User: A loop glutamate of the flagellar brake protein YcgR, from Thauera aminoaromatica, faces this nanobody's CDR2. How do the two proteins meet?

Target: MAELSTPSPASPAPLDGGRGDELEKFTLRGARQILQLLQDLITHRGLITAHTGGGHSFMTAVLKVDEERGRVVLDPSPDPQANRRALAAPRLTCVTQLDGIRIQFPLVGLGEGQDKGRPALFAPLPAEMLRLQRREFYRLQVPLAHELSCLLKAEDLARKPVEVSARVIDIGAGGVAVVVPTGAAEFVIGGTLPACRLALPDGEPIELDLEVRNLNRQTQRNGTEQLRVGLRFAALPRAADTRIQRYIFKTERALNAKARGGL

Starting binder: DVQLVESGGGLVQAGGSLRLSCAASGFTFSSYAMYWGRQAPGKGREWVSGITASSGSTNYASSVKGRFTISRDNAKNTLYLQMNNLKPEDTALYYCAREWPTFDAAIAEYMQHWGQGTQVTVSS

Predicted starting complex, target first:
């Protein structure tokens, strides 16, 4: 088990009770429910962020479910180091979204092998999956065509102020996730980025303070590494909140209209 | 193997000071932001402070701001926490970490790289 690095206690438990009684009602444990949800992810070609720990993740997808062997098959990274981290991790925490609902599940016992002559990653089916159908967990996946960006006021490795224009990859009521080139700036969880500027299509950029809530060195599907930064809106003015909610609503409506009107 | 070893804890009277150290090995210490956390008996784990790899930015929980100072010496692979004006509510097991899981309640992410901790006890 390439599990937790010592000298940490052997407990892998989430911090601060990140899973409690409130999450139990979103937890699927039925084998048929789990198989169906995994099959839905395959059908929709959902991208999955697989967290390997140590502030690292990689993008993957469920390629298929081998029901006879009780296994799920994942797309490996073209970066061998990302695959090595995944195989060494005591568990992968997989996160994705399906139809606006956040899906999260653990995989343990990950192994490598081949599927139809191509490299693949294999794991036993998860014993549980979270299907988090709550509005506060919703994150709009920002269409690439929108080129939504957030200007971050941060510091580089030489402690010099830098402005980094970061692409917004998702946005919700409480914050954004952005990507920046690794090494473009330094971040620390809990840090505050004052006077950042979120560019929405419907007007002037919103000036807001952001708090770093998560950091992941994320290996993309093409093997390149980016830094994914999860940012919380600090003290969001009502007018700014209204503009963000309106953007989300309009974009959802436009995406849904395209799906229906693909005539 | 990643190893993080804390030291410098002990018993101290209220108003006193302690300096904690965290010796790091098994990774490129200078490339990672580092964190201090604490856990009081019967309570959840609390984030205390963080520092960037270059020491260009530091941050603190509101309960310790102005009293605690995080620092690092990348040449010695060592993280520090200077704790001044200690209060009984600072009594906890203090540990350093190379990562801090997200505060988002929905993500149950395992913390893989943290130390065993050093006990700080503040008597009134």
């Amino acid at each position: 088990m390439a599990e937790l690095s010592t000298p940490s206690p052997a407990s892998p438990a989430p911090l601060d009770g990140g899973r409690g009684d409130e999450l139990e009602k979103f937890t699927l444990r039925g084998a048929r429910q789990i198989l169906q949800l995994l099959q839905d992810l395959i059908t929709h070609r959902g991208l999955i962020t697989a967290h390997t720990g140590g502030g690292h993740s990689f993008m993957t997808a469920v390629l298929k479910v081998d029901e006879e062997r009780g296994r799920v098959v994942l797309d490996p990274s073209p970066d061998p180091q990302a695959n090595r981290r995944a195989l060494a991790a005591p568990r992968l925490t997989c996160v994705t979204q399906l139809d606006g609902i956040r899906i999260q599940f653990p995989l343990v016992g990950l192994g490598e092998g081949q599927d139809k002559g191509r490299p693949a990653l294999f794991a036993p089916l998860p014993a549980e999956m979270l299907r988090l159908q709550r509005r506060e967990f919703y994150r709009l996946q920002v269409p690439l065509a929108h080129e939504l960006s957030c200007l971050l006021k941060a510091e580089d490795l030489a402690r010099k102020p830098v402005e980094v224009s970061a692409r917004v990859i998702d946005i919700g009521a409480g914050g954004v996730a952005v990507v920046v080139p690794t090494g473009a700036a330094e971040f620390v969880i809990g840090g505050t980025l004052p006077a950042c500027r979120l560019a929405l299509p419907d007007g002037e950029p919103i000036e807001l303070d952001l708090e770093v809530r998560n950091l992941n060195r994320q290996t993309q599907r093409n093997g390149t590494e980016q830094l994914r930064v999860g940012l919380r809106f600090a003290a969001l003015p009502r007018a700014a909140d209204t503009r963000i909610q309106r953007y989300i609503f309009k974009t959802e409506r436009a995406l849904n209209a395209k799906a229906r009107g693909g005539l | 193997d990643v190893q993080l070893v804390e030291s410098g804890g002990g018993l101290v009277q209220a108003g006193g000071s302690l300096r904690l150290s965290c010796a790091a090995s098994g990774f490129t210490f200078s490339s990672y932001a580092m964190y201090w956390g604490r856990q009081a008996p019967g309570k959840g784990r609390e984030w205390v402070s963080g520092i960037t790899a270059s020491s260009g930015s530091t941050n603190y929980a509101s309960s310790v701001k102005g009293r605690f100072t995080i620092s690092r010496d990348n040449a010695k692979n060592t993280l520090y926490l200077q704790m001044n004006n200690l209060k009984p509510e600072d009594t906890a097991l203090y540990y350093c970490a190379r990562e801090w899981p997200t505060f988002d309640a929905a993500i149950a992410e395992y913390m893989q790289h943290w130390g065993q901790g050093t006990q700080v006890t503040v008597s009134s």

Expert: Every structure and effect described here is a computer prediction, not a measurement. Numbering is sequential along each chain, with no antibody scheme.

That glutamate, target E186, hydrogen-bonds to binder T52 and S54. Binder A33 and Y35 rest against target V188, while CDR3 reaches target F137 and R213. This design is the first reference.

User: Step 1 is A53K/A108W. A53 in CDR2 grazes target E186, and A108 in CDR3 grazes target Q104. Tag the prediction: better, worse or tie.

Expert: Tie, so the reference stays. K53 meets target L157 and E186, and W108 lies against a patch including target P106 and L130. The pose shifts and hydrogen bonds disappear elsewhere, perhaps cancelling the gains.

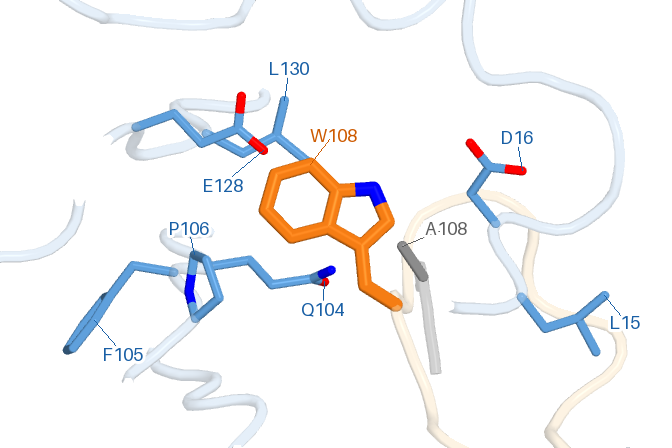
A108W, with the old side chain gray, the new one orange, and target residues including Q104, P106 and L130 blue. These views use one predicted model apiece and draw its polar contacts as dashes; the description keeps to bonds found in a majority of the models.

User: Step 2 is S55N/F103W. S55 in CDR2 skims target R159, and F103 in CDR3 leans on target R213. Is predicted binding lower or higher?

Expert: Much lower, with no reliable placement of the binder. Tryptophan may be too bulky here, but either edit could be responsible.

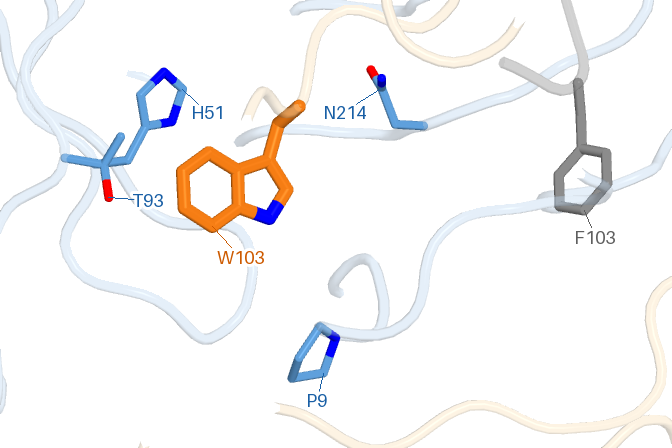
F103W near target H51, T93 and N214, with the old binder laid onto the new pose.

User: Step 3 is S54W/S55A. Binder S54 touches target L157 and hydrogen-bonds to R159 and E186, while its neighbour skims R159. Say whether this raises predicted binding.

Expert: It doesn't; it lowers it sharply, and no dependable pose emerges. Losing the serine hydroxyl that bonds to the glutamate is a plausible cause, though the edits are not separated.

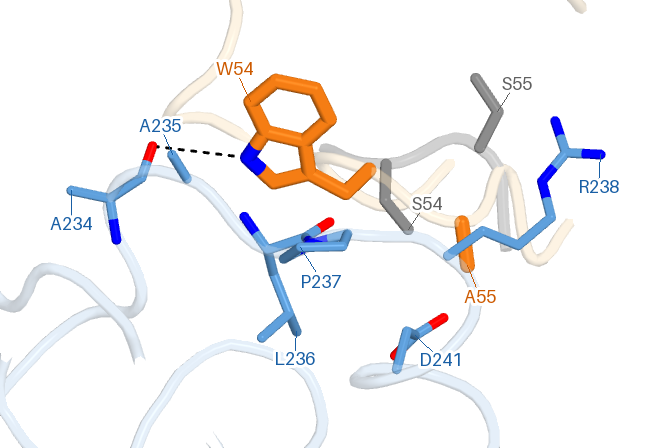
S54W/S55A near target L236, P237 and R238, with the old binder overlaid on the new pose.

User: Step 4 is S55G/A106Y. S55 has only that faint contact, and A106 in CDR3 rests on target F137. Is the variant expected to bind less or more avidly than the reference?

Expert: Far more avidly, by prediction, and it becomes the reference. Y106 still meets target F137, the pose shifts, and binder D104 reaches target R213. An aromatic ring may suit the phenylalanine, and glycine may ease the CDR2 turn, but neither earns sole credit.

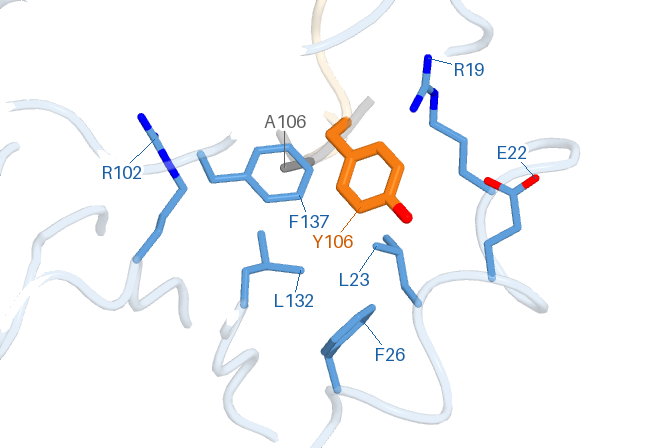
A106Y beside target L23, L132 and F137.

User: Step 5 is Y106A/E109D. Y106 sits against target F137, and E109 in CDR3 brushes target L15, H51 and N214. Is the prediction better, worse or a tie?

Expert: Far worse, without a trustworthy pose. This fits a useful role for the tyrosine, although shortening the acid at 109 could also hurt.

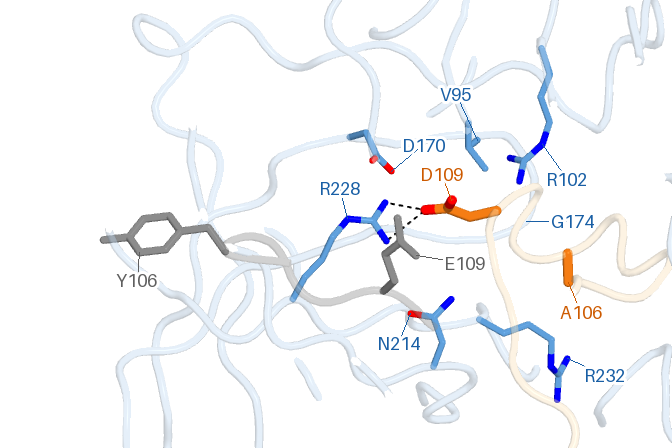
Y106A/E109D near target V95, R102 and N214, with the old binder laid onto the new pose.

User: Step 6 is S57H/T102Q. S57 in CDR2 grazes target E155. T102 in CDR3 touches target N214 and hydrogen-bonds to the R213 backbone. Is modelled binding lower or higher?

Expert: Much lower. H57 makes only glancing contacts. Q102 still touches target N214, but both it and binder F103 lose their hydrogen bonds to R213. Glutamine may be too long beside this strand, though the histidine could contribute.

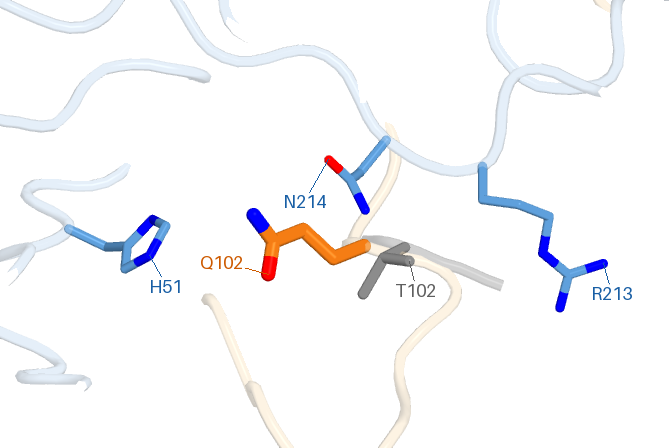
T102Q beside target H51, R213 and N214.

User: Step 7 is G50A, at a CDR2 glycine that just reaches target V188. Say whether it raises computed binding.

Expert: It doesn't; it lowers it greatly, leaving the pose uncertain. There may be no room for even a methyl group.

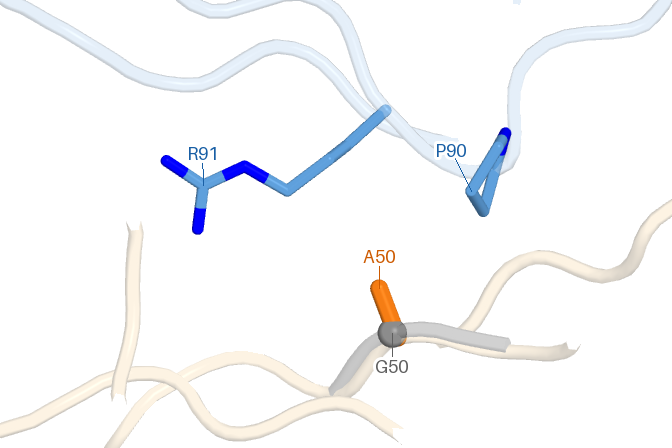
G50A near target P90 and R91, with the old binder overlaid on the new pose.

User: Step 8 is A53S/N59A, both in CDR2. A53 grazes target E186, and N59 lies against target G190. Should I expect less or more avid binding?

Expert: More avid in the prediction, so both edits join the reference. S53 hydrogen-bonds to target E186, and A59 keeps the G190 contact. Another hydroxyl for the carboxylate is a likely benefit, but the edits come together and the pose shifts.

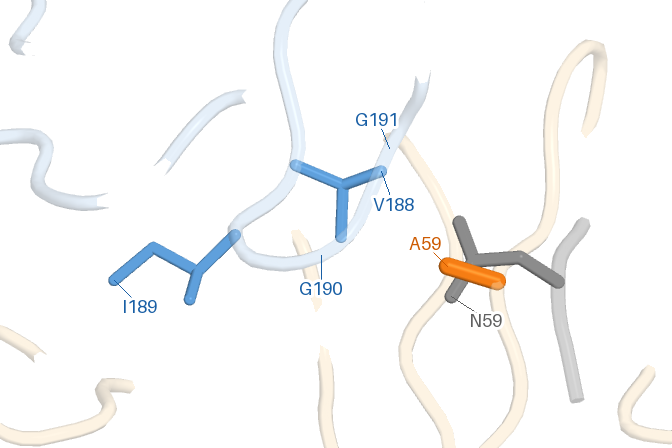
N59A beside target V188, I189, G190 and G191.

User: Step 9 is T102G. The threonine now rests against target N214. Which tag fits the prediction: better, worse or tie?

Expert: Probably worse, so the threonine stays. Glycine only brushes target N214, and binder A108 loses a backbone hydrogen bond to target T93. A side chain here may help seat CDR3.

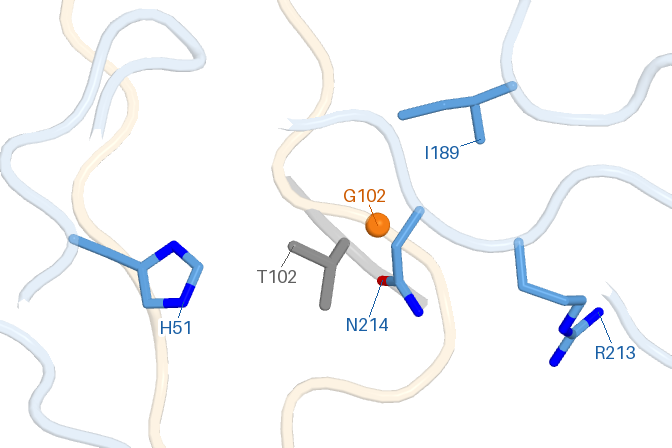
T102G beside target I189, R213 and N214.

User: Step 10 is T102S, at the same contact with target N214. Is predicted binding lower or higher?

Expert: Higher, and this becomes the reference. Serine keeps that contact, while binder D104 settles against target R213. A small polar side chain seems to fit, with glycine perhaps offering too little and threonine or glutamine too much.

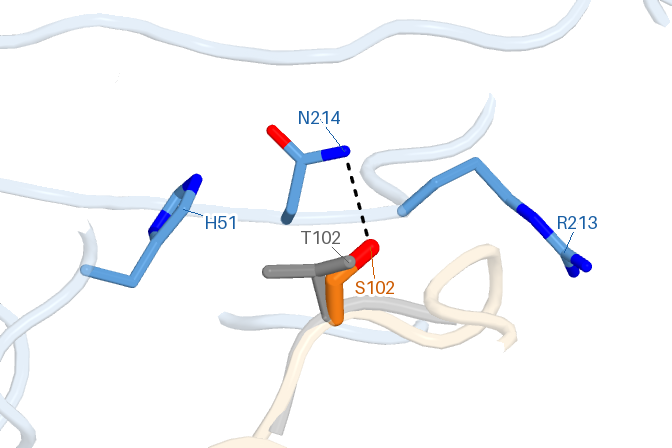
T102S beside target H51, R213 and N214.

User: Step 11 is G56D, at a CDR2 glycine skimming target E155 and R159. Does it raise modelled binding?

Expert: It doesn't; it lowers it steeply, with no reliable pose. Aspartate might strain the turn or repel target E155, but there are no dependable contacts to tell which.

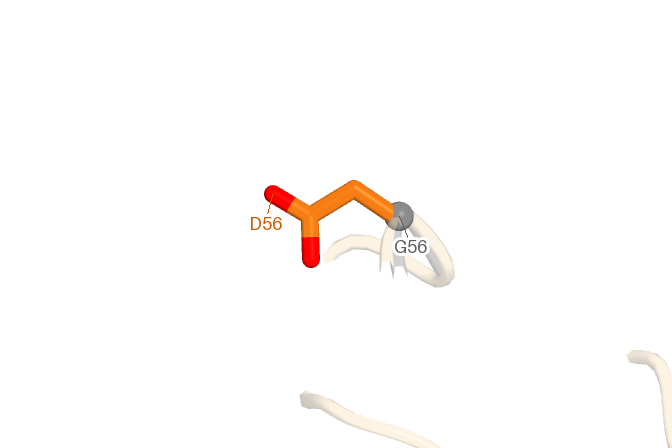
G56D, with the old binder laid onto the new pose and no target residue close enough to draw.

User: Step 12 is S54W/G55W. Binder S54 hydrogen-bonds to target R159 and E186, and binder G55 grazes R159. Is expected binding less or more avid?

Expert: Less avid, as modelled. Both tryptophans lie against target R159, and W54 also engages L157. However, binder positions 52 and 54 lose their hydrogen bonds to target E186, and the added packing apparently fails to compensate.

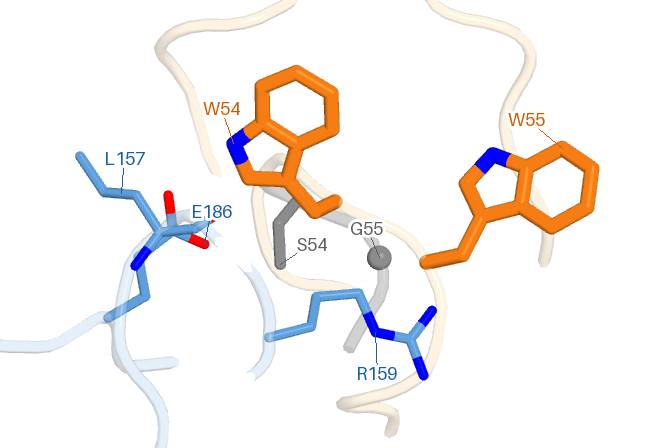
S54W/G55W beside target L157, R159 and E186.

User: Step 13 is A33V/Y106E. A33 in CDR1 touches target V188, and Y106 now nestles among target L23, Q104, L132 and F137. Tag this prediction better, worse or tie.

Expert: Far worse. V33 meets target E186 and V188, and E106 still touches L132 and F137, but CDR2 loses hydrogen bonds to E186. A charge probably suits that hydrophobic patch poorly, and valine may crowd the target glutamate.

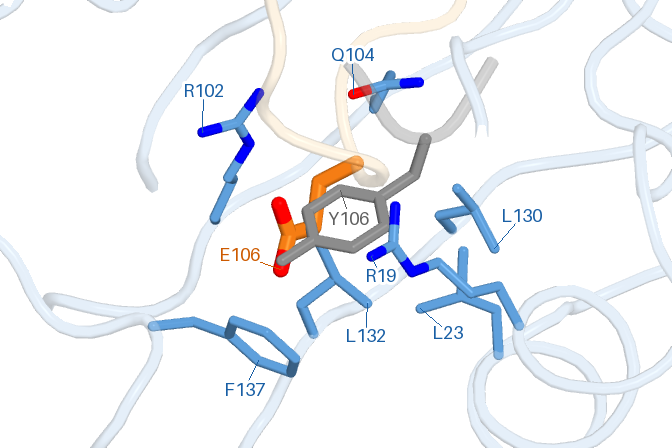
Y106E beside target L23, Q104, L132 and F137.

User: Step 14 is F103G. Binder F103 lies against target I189, G190 and R213, pairing backbones with R213. Is computed binding lower or higher?

Expert: Much lower. The binder adopts a different pose, with the G103 backbone bonding to target D16. The ring probably anchors CDR3 beside the target strand.

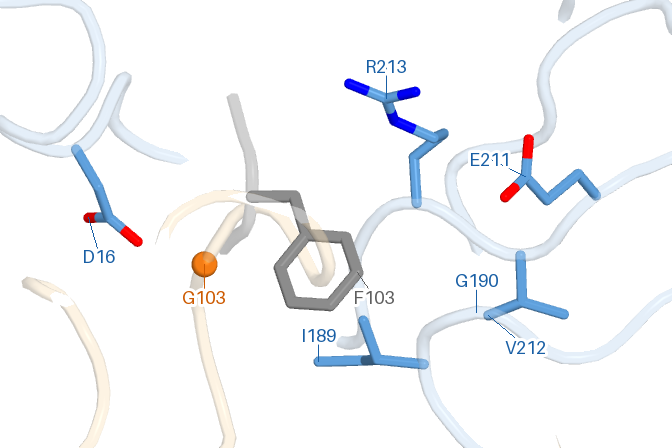
F103G with target D16, I189, G190 and R213.

User: Which design ranks best overall, and what does this target want?

Expert: The step 10 reference, carrying A53S/S55G/N59A/T102S/A106Y. It is predicted to bind far better than the start, with a confidently modelled interface.

Final binder: DVQLVESGGGLVQAGGSLRLSCAASGFTFSSYAMYWGRQAPGKGREWVSGITSSGGSTAYASSVKGRFTISRDNAKNTLYLQMNNLKPEDTALYYCAREWPSFDAYIAEYMQHWGQGTQVTVSS

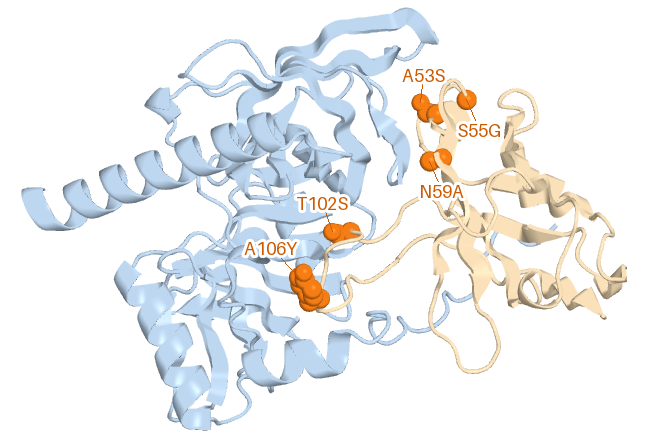
The final complex, with the target pale blue, the binder pale orange, and side chains that differ from the start as orange spheres.

In CDR2, the predictions favor small hydroxyl side chains at binder 52, 53 and 54 around target E186, with glycines kept at 50 and 56. Binder A33, Y35, W47 and A59 cover the target loop from V188 to G190.

In CDR3, they favor serine at 102 against target N214, phenylalanine at 103 over I189, G190 and R213, and tyrosine at 106 among L23, L132 and F137. Binder D104 forms a salt bridge with target R213, and binder I107 adds hydrophobic contact with target F105, P106 and L130. Of the retained edits, only T102S is tested alone, so the others are supported as pairs.

The predictions disfavor enlarging binder G50, putting an acid at 56, or removing the ring at 103. On the weaker evidence of paired edits, they also argue against tryptophan at 54 or 103, glutamine at 102, and alanine or glutamate at 106.